# Side-chain swaps in a nanobody against a helix-turn-helix type 11 domain-containing protein

The target is a helix-turn-helix type 11 domain-containing protein from Bacillota.

Target sequence: MADTGRDIVEYLQEFHKEERTAIKGRELCVLFNLTEKQLRNVVSGLRQDGEAVCSSSYGYWYSTDPEDIEKTMRRLEGQVKNMNISIAGLKKVLMGGAK

Starting nanobody, numbered sequentially rather than by an antibody scheme: EVQLVESGGGLVQPGGSLRLSCAASGFTFVPVTVIHWVRRAPGKGEELVARIILGNGETYYADSVKGRFTISADISKNTAYLQMNSLRVEDTAVYYCARSFSRPGREYTISTIKHWGQGTLVTVSS

All structures and binding outcomes here are computational estimates, and none has been measured.

## Step 1: Val32→Thr

With Val32→Thr in CDR1, the nanobody ranks worse than the starting sequence, which remains the working design. Val32 rests against target Tyr11, Leu31 and Phe32, and its backbone hydrogen-bonds to that of Leu31. Threonine keeps all of this except the Tyr11 contact. It is similar in shape but replaces a methyl with a hydroxyl, which probably suits this hydrophobic patch less well.

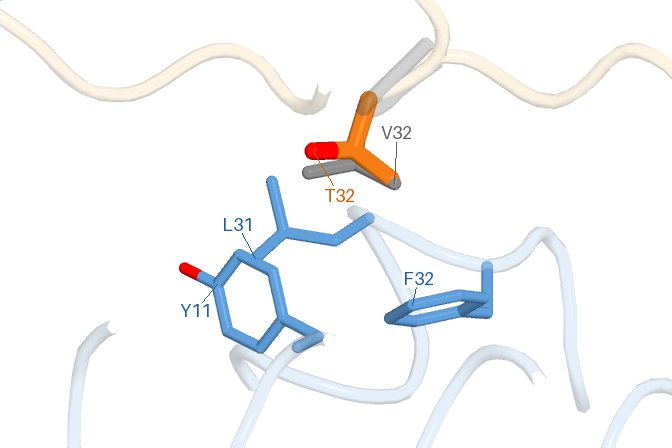
Val32→Thr, with the old side chain in gray, the new one in orange, and target Tyr11, Leu31 and Phe32 in blue. Dashes in these pictures mark polar contacts in a single prediction; the text follows the consensus of the predictions, so the two can differ.

## Step 2: Phe101→Leu

Phe101→Leu in CDR3 is predicted to weaken binding greatly. The phenyl ring lies across a target helix at Asp7, Glu10 and Tyr11, whereas the leucine variant cannot be placed reliably on the target. Leucine is also hydrophobic, so the ring's size and flat shape may be what matters.

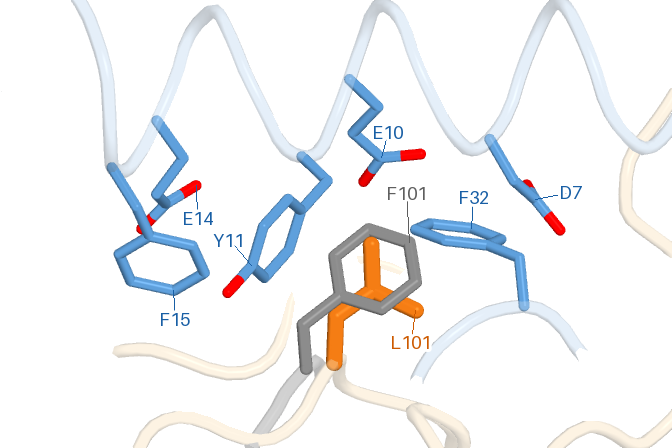
Phe101→Leu beside target Asp7, Glu10, Tyr11 and their neighbors.

## Step 3: Pro31→Val

Computed binding goes down sharply with Pro31→Val in CDR1. Proline touches target Leu31, and the variant has no dependable bound model. Valine could offer a similar nonpolar contact, which suggests that proline also contributes by restricting the loop's backbone.

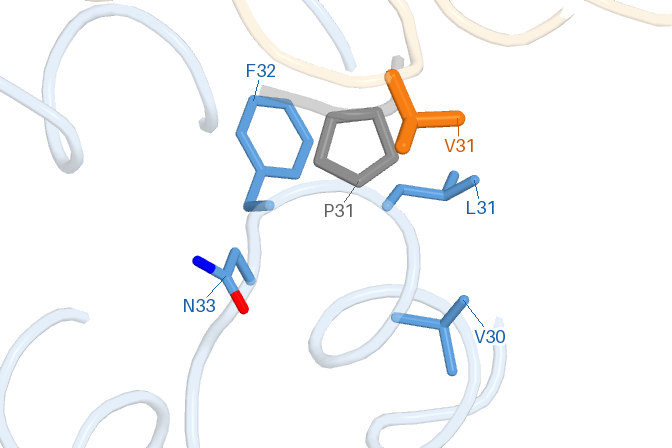
Pro31→Val with target Val30, Leu31, Phe32 and Asn33.

## Step 4: Phe27→Asn + Pro31→Ile

The CDR1 pair Phe27→Asn + Pro31→Ile is strongly disfavored by the calculation. In the working design, Phe27 only grazes target Asp3 and Asp7, while Pro31 meets target Leu31. The variant's placement is uncertain, and the two effects cannot be separated, although the result resembles the previous loss of proline.

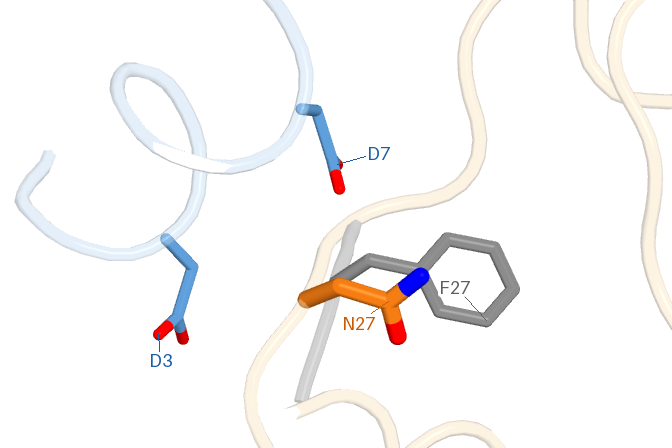
Phe27→Asn near target Asp3 and Asp7.

## Step 5: Val32→Asn

Val32→Asn ranks far worse than the working design. Valine's contacts with target Tyr11, Leu31 and Phe32 give way to a complex too uncertain to interpret. Asparagine is more polar than threonine and lacks valine's branching next to the backbone, so its larger penalty fits a preference for a compact nonpolar residue.

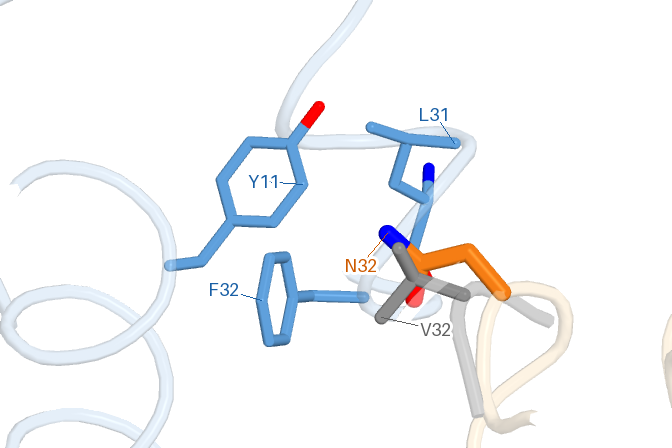
Val32→Asn, overlaid on the working design's pose, with target Tyr11, Leu31 and Phe32.

## Step 6: Val32→Tyr

The modelled interaction gets much weaker with Val32→Tyr. No trustworthy arrangement emerges to show how tyrosine would meet target Tyr11, Leu31 and Phe32. An aromatic ring can pair well with such residues, but here it probably needs more room than valine occupies.

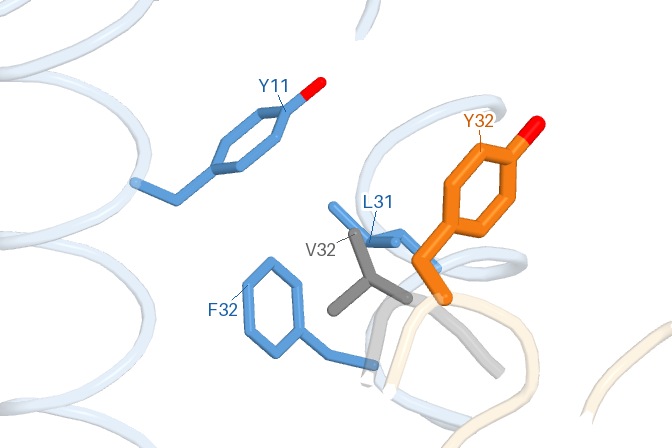
Val32→Tyr beside target Tyr11, Leu31 and Phe32.

## Step 7: Pro31→Gly + Arg103→Lys

Together, Pro31→Gly + Arg103→Lys lower computed binding by a wide margin. Before the swaps, Pro31 contacts target Leu31 and CDR3's Arg103 leans on target Phe15; afterward the binding mode is unresolved. Lysine preserves the charge, while glycine removes a side chain and may loosen CDR1, but neither swap is tested alone.

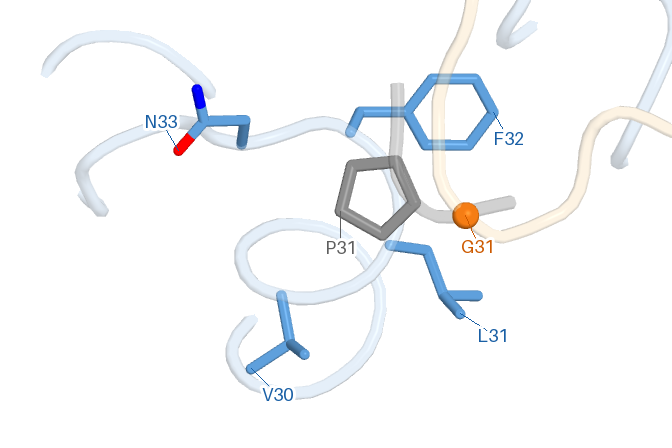
Pro31→Gly near target Val30 through Asn33.

## Step 8: Pro31→Tyr

Pro31→Tyr is heavily disfavored. Tyrosine offers more surface than proline presents to target Leu31, yet the calculation finds no convincing way to dock the variant. Added surface apparently does not replace proline's compact, constrained ring.

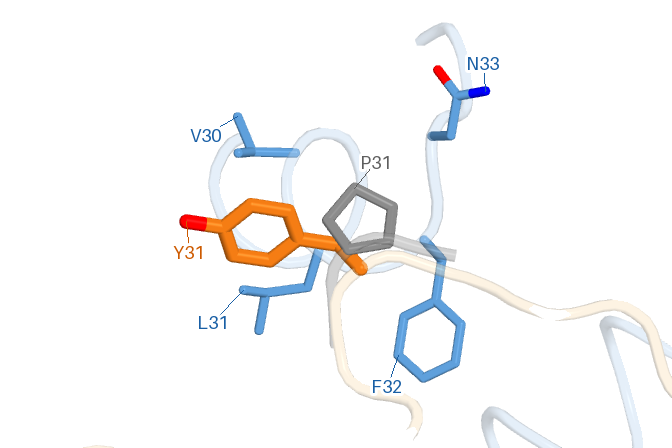
Pro31→Tyr with target Val30, Leu31, Phe32 and Asn33.

## Step 9: Pro31→Tyr + Phe101→Val

The variant carrying Pro31→Tyr + Phe101→Val ranks far worse. It replaces both the proline against target Leu31 and the ring over target Asp7, Glu10 and Tyr11, and its own contacts cannot be assigned. The tyrosine swap is already very costly alone, so valine's share is unknown.

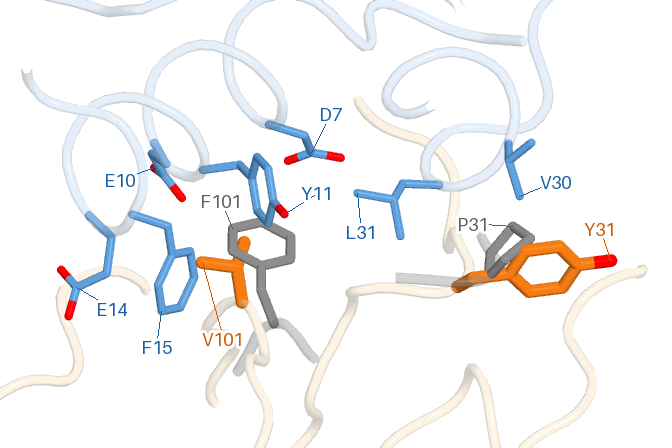
Pro31→Tyr + Phe101→Val with target residues including Asp7, Glu10, Tyr11 and Leu31.

## Step 10: Pro31→Leu + Arg99→Gln

Pro31→Leu + Arg99→Gln is predicted to weaken binding severely. In the working design, Arg99 of CDR3 forms salt bridges with target Asp7 and Glu10, which neutral glutamine cannot do. The variant yields no reliable complex, and losing either this charge or the proline at target Leu31 could be responsible.

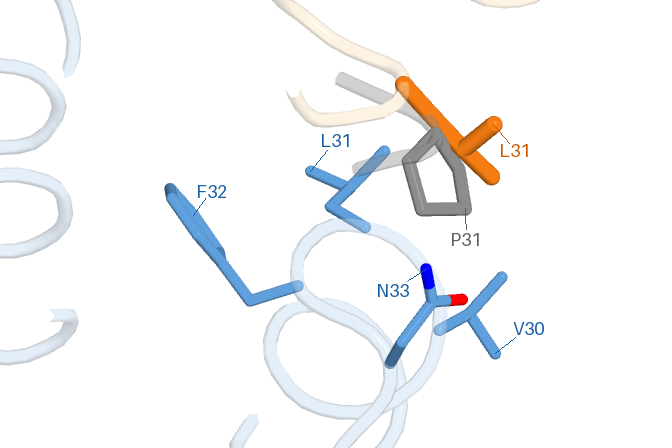
Pro31→Leu beside target Val30 through Asn33.

## Step 11: Phe101→Tyr

With Phe101→Tyr, computed binding falls steeply. The swap adds only a hydroxyl to the ring that covers target Asp7, Glu10 and Tyr11, but the nanobody's position becomes uncertain. Taken with the leucine result, this suggests a close fit around phenylalanine that leaves little room for a polar tip.

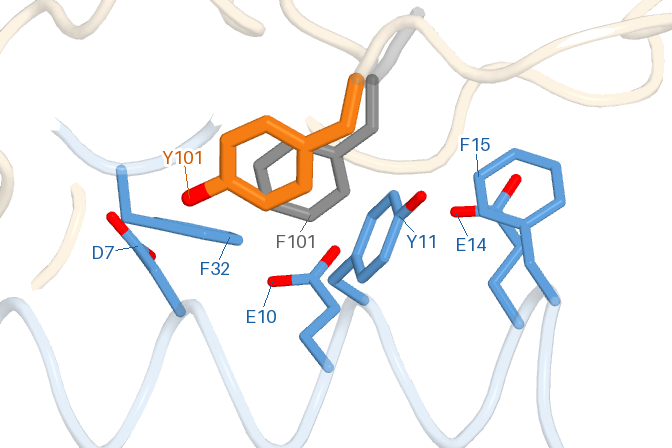
Phe101→Tyr, overlaid on the working design's pose, near target Asp7, Glu10 and Tyr11.

## Step 12: Ser102→Ile

Ser102→Ile in CDR3 leaves the ranking essentially unchanged and is not kept. Either side chain only brushes target Tyr11 and Phe15. Nearby, binder Arg106 loses its salt bridge to target Glu14 and its contact with Phe15, while binder Arg103 takes over the bridge and Pro104 the contact. These exchanges may roughly cancel.

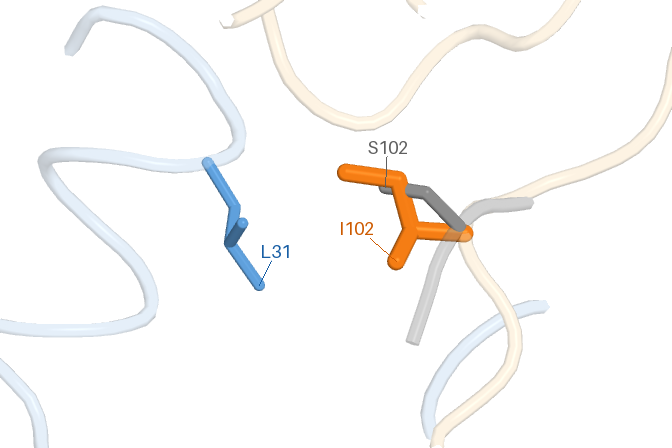
Ser102→Ile with target Leu31.

## Step 13: Leu54→Ile + Thr112→His

Leu54→Ile + Thr112→His ranks better, and both swaps enter the working design. Position 54 in CDR2 has no persistent target contact with either residue, and position 112 in CDR3 only skims target Glu14 before and after. The contacts do not explain the gain, and neither swap can be credited separately.

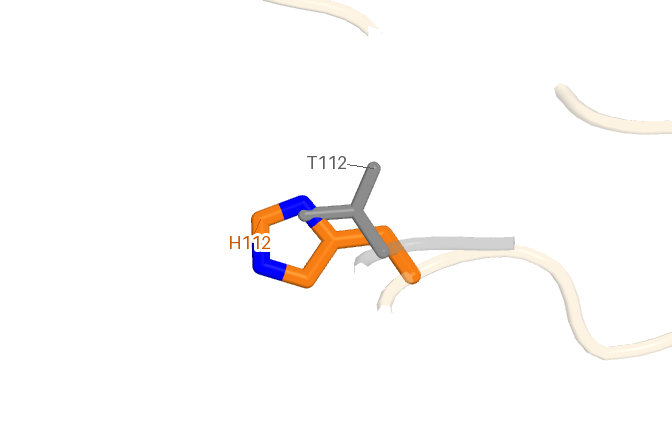
Thr112→His, with no target residue close enough to be drawn.

## Step 14: Arg99→Tyr + Phe101→Arg

Against the updated working design, Arg99→Tyr + Phe101→Arg is strongly disfavored. The pair reverses the order of a cation and an aromatic ring facing target Asp7 and Glu10, and no credible bound structure results. The location of each group seems to matter more than the loop's overall composition.

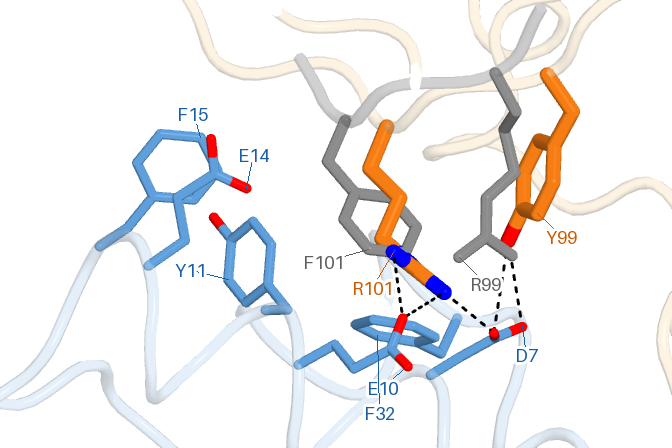
Arg99→Tyr + Phe101→Arg near target Asp7, Glu10, Tyr11 and their neighbors.

## Step 15: Thr33→Ile

The modelled interaction gets stronger with Thr33→Ile in CDR1, and the swap is carried forward. Neither residue holds a lasting contact with the target. Elsewhere, binder Val30 now reaches target Asn33, and binder Arg99 lies near the similarly charged target Arg6, a potentially repulsive pairing. The benefit is probably indirect, perhaps through isoleucine helping to seat CDR1.

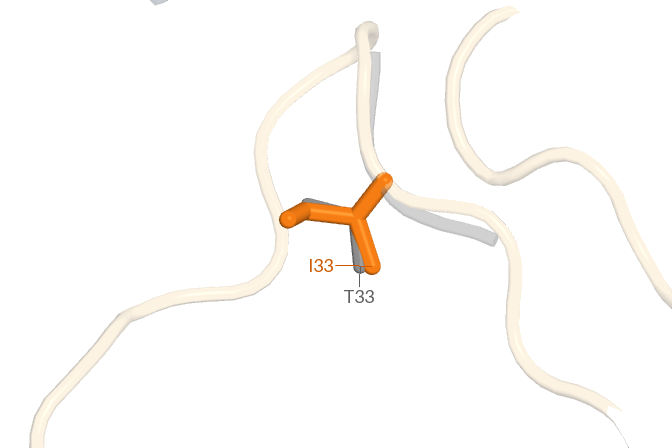
Thr33→Ile, with no target residue near enough to show.

## Step 16: Arg103→His

Arg103→His is predicted to strengthen binding and joins the working design. Arginine lies against target Phe15 alone, whereas histidine nestles among target Tyr11, Phe15 and His16 and hydrogen-bonds to His16, a loop residue just past the helix. A compact ring with polar nitrogens plausibly suits this aromatic cluster better than a long, flexible cation.

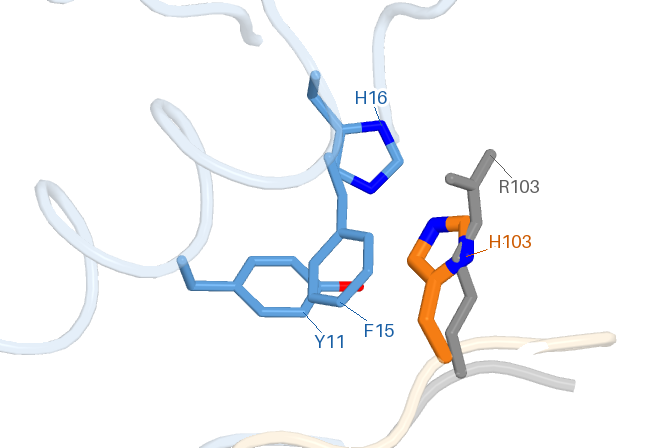
Arg103→His with target Tyr11, Phe15 and His16.

## Step 17: Arg99→Lys + Phe101→Lys

Arg99→Lys + Phe101→Lys ranks far below the working design. Lys99 keeps the salt bridge to target Asp7 but not to Glu10. Lys101 bridges both acids and lies against target Asp7 and Tyr11, without phenylalanine's close packing against Glu10. Binder Gly26 also loses its backbone hydrogen bond to target Arg6, and binder His115 no longer rests on Glu10. The new charge pairs apparently cannot make up for the original fit.

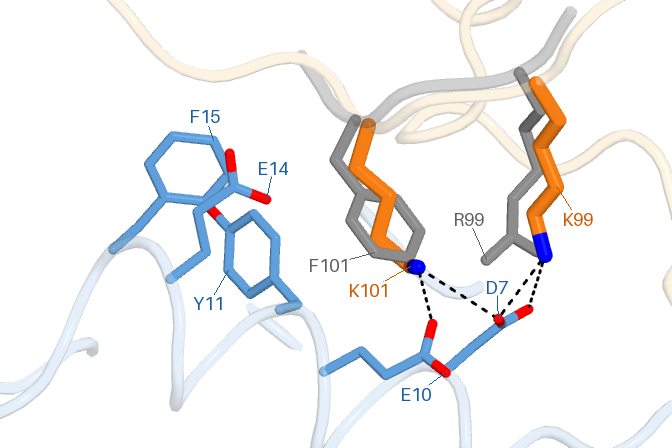
Arg99→Lys + Phe101→Lys with target Asp7, Glu10, Tyr11, Glu14 and Phe15.

## Step 18: Arg99→Leu

Computed binding drops sharply with Arg99→Leu. Leucine removes the like charge near target Arg6, but it gives up the bridges to Asp7 and Glu10 and makes no stable contact itself. The hydrogen bonds from binder Gly26 to target Arg6 and from binder His115 to target Glu10 disappear, as does the packing of binder His103 against target His16. A new bridge from binder Lys114 to target Glu14 does not compensate, suggesting that Arg99 anchors the surrounding interface.

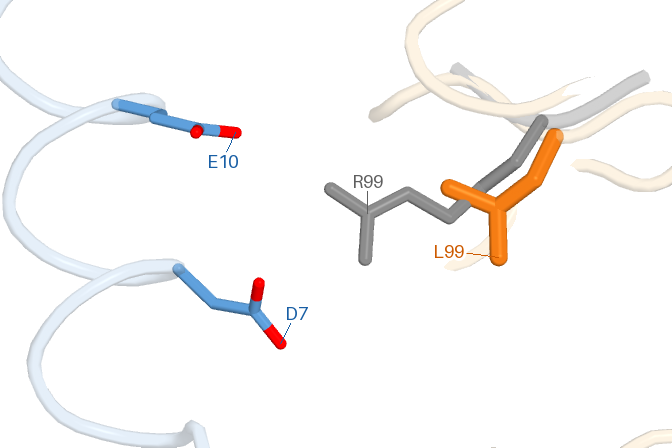
Arg99→Leu beside target Asp7 and Glu10.

## Step 19: Pro31→Ile + Phe101→Val

Pro31→Ile + Phe101→Val makes the modelled interaction much weaker, so the working design stands. Branched aliphatic residues replace the proline at target Leu31 and the ring over target Asp7, Glu10 and Tyr11, leaving the bound geometry undetermined. This agrees with earlier swaps at both positions, although it does not separate their effects.

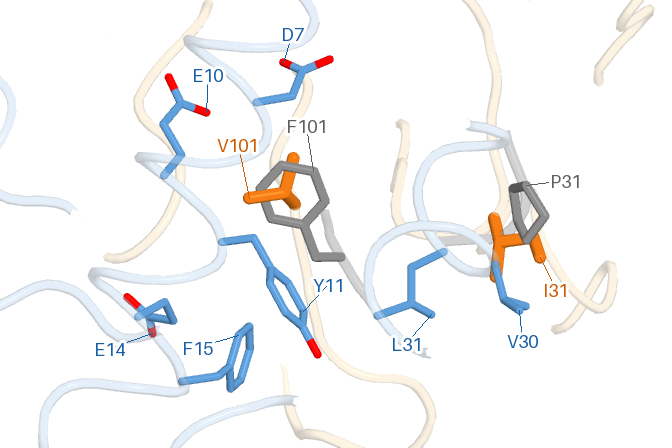
Pro31→Ile + Phe101→Val with target residues including Asp7, Glu10, Tyr11 and Leu31.

## The resulting design

The best design carries Thr33→Ile + Leu54→Ile + Arg103→His + Thr112→His. It ranks far better than the start, and its interface is predicted with confidence.

Final sequence: EVQLVESGGGLVQPGGSLRLSCAASGFTFVPVIVIHWVRRAPGKGEELVARIIIGNGETYYADSVKGRFTISADISKNTAYLQMNSLRVEDTAVYYCARSFSHPGREYTISHIKHWGQGTLVTVSS

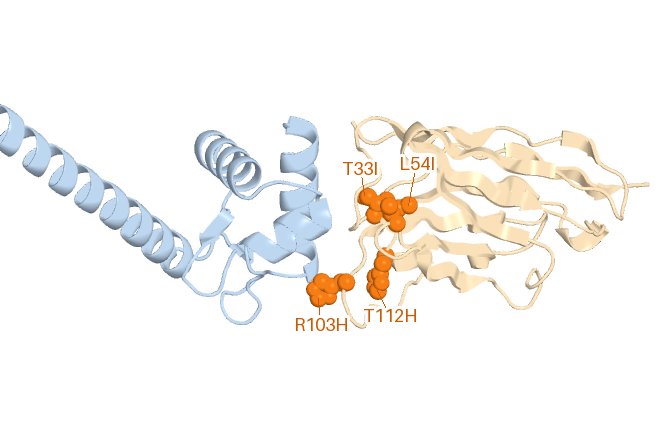
The whole final complex, with the target in pale blue, the binder in pale orange and the side chains that differ from the start as orange spheres.

## What the predictions favor

In CDR1, the predictions favor a constrained Pro31 against target Leu31 and a small, nonpolar Val32 in the patch formed by target Tyr11, Leu31 and Phe32. In CDR3, they favor Arg99 spanning target Asp7 and Glu10, the unsubstituted ring of Phe101 along the same helix, and His103 at target Tyr11, Phe15 and His16. Binder Arg106 and His115 add polar contacts to target Glu14 and Glu10, respectively, though neither is varied. Binder Ile33 and the Ile54 and His112 pair are also favored, despite making little or no direct contact.

The calculations argue against replacing binder Pro31, putting a polar or bulky residue at 32, removing the charge at 99, or altering the ring at 101, even to leucine or tyrosine. A new salt bridge elsewhere is not predicted to make up for losing Arg99.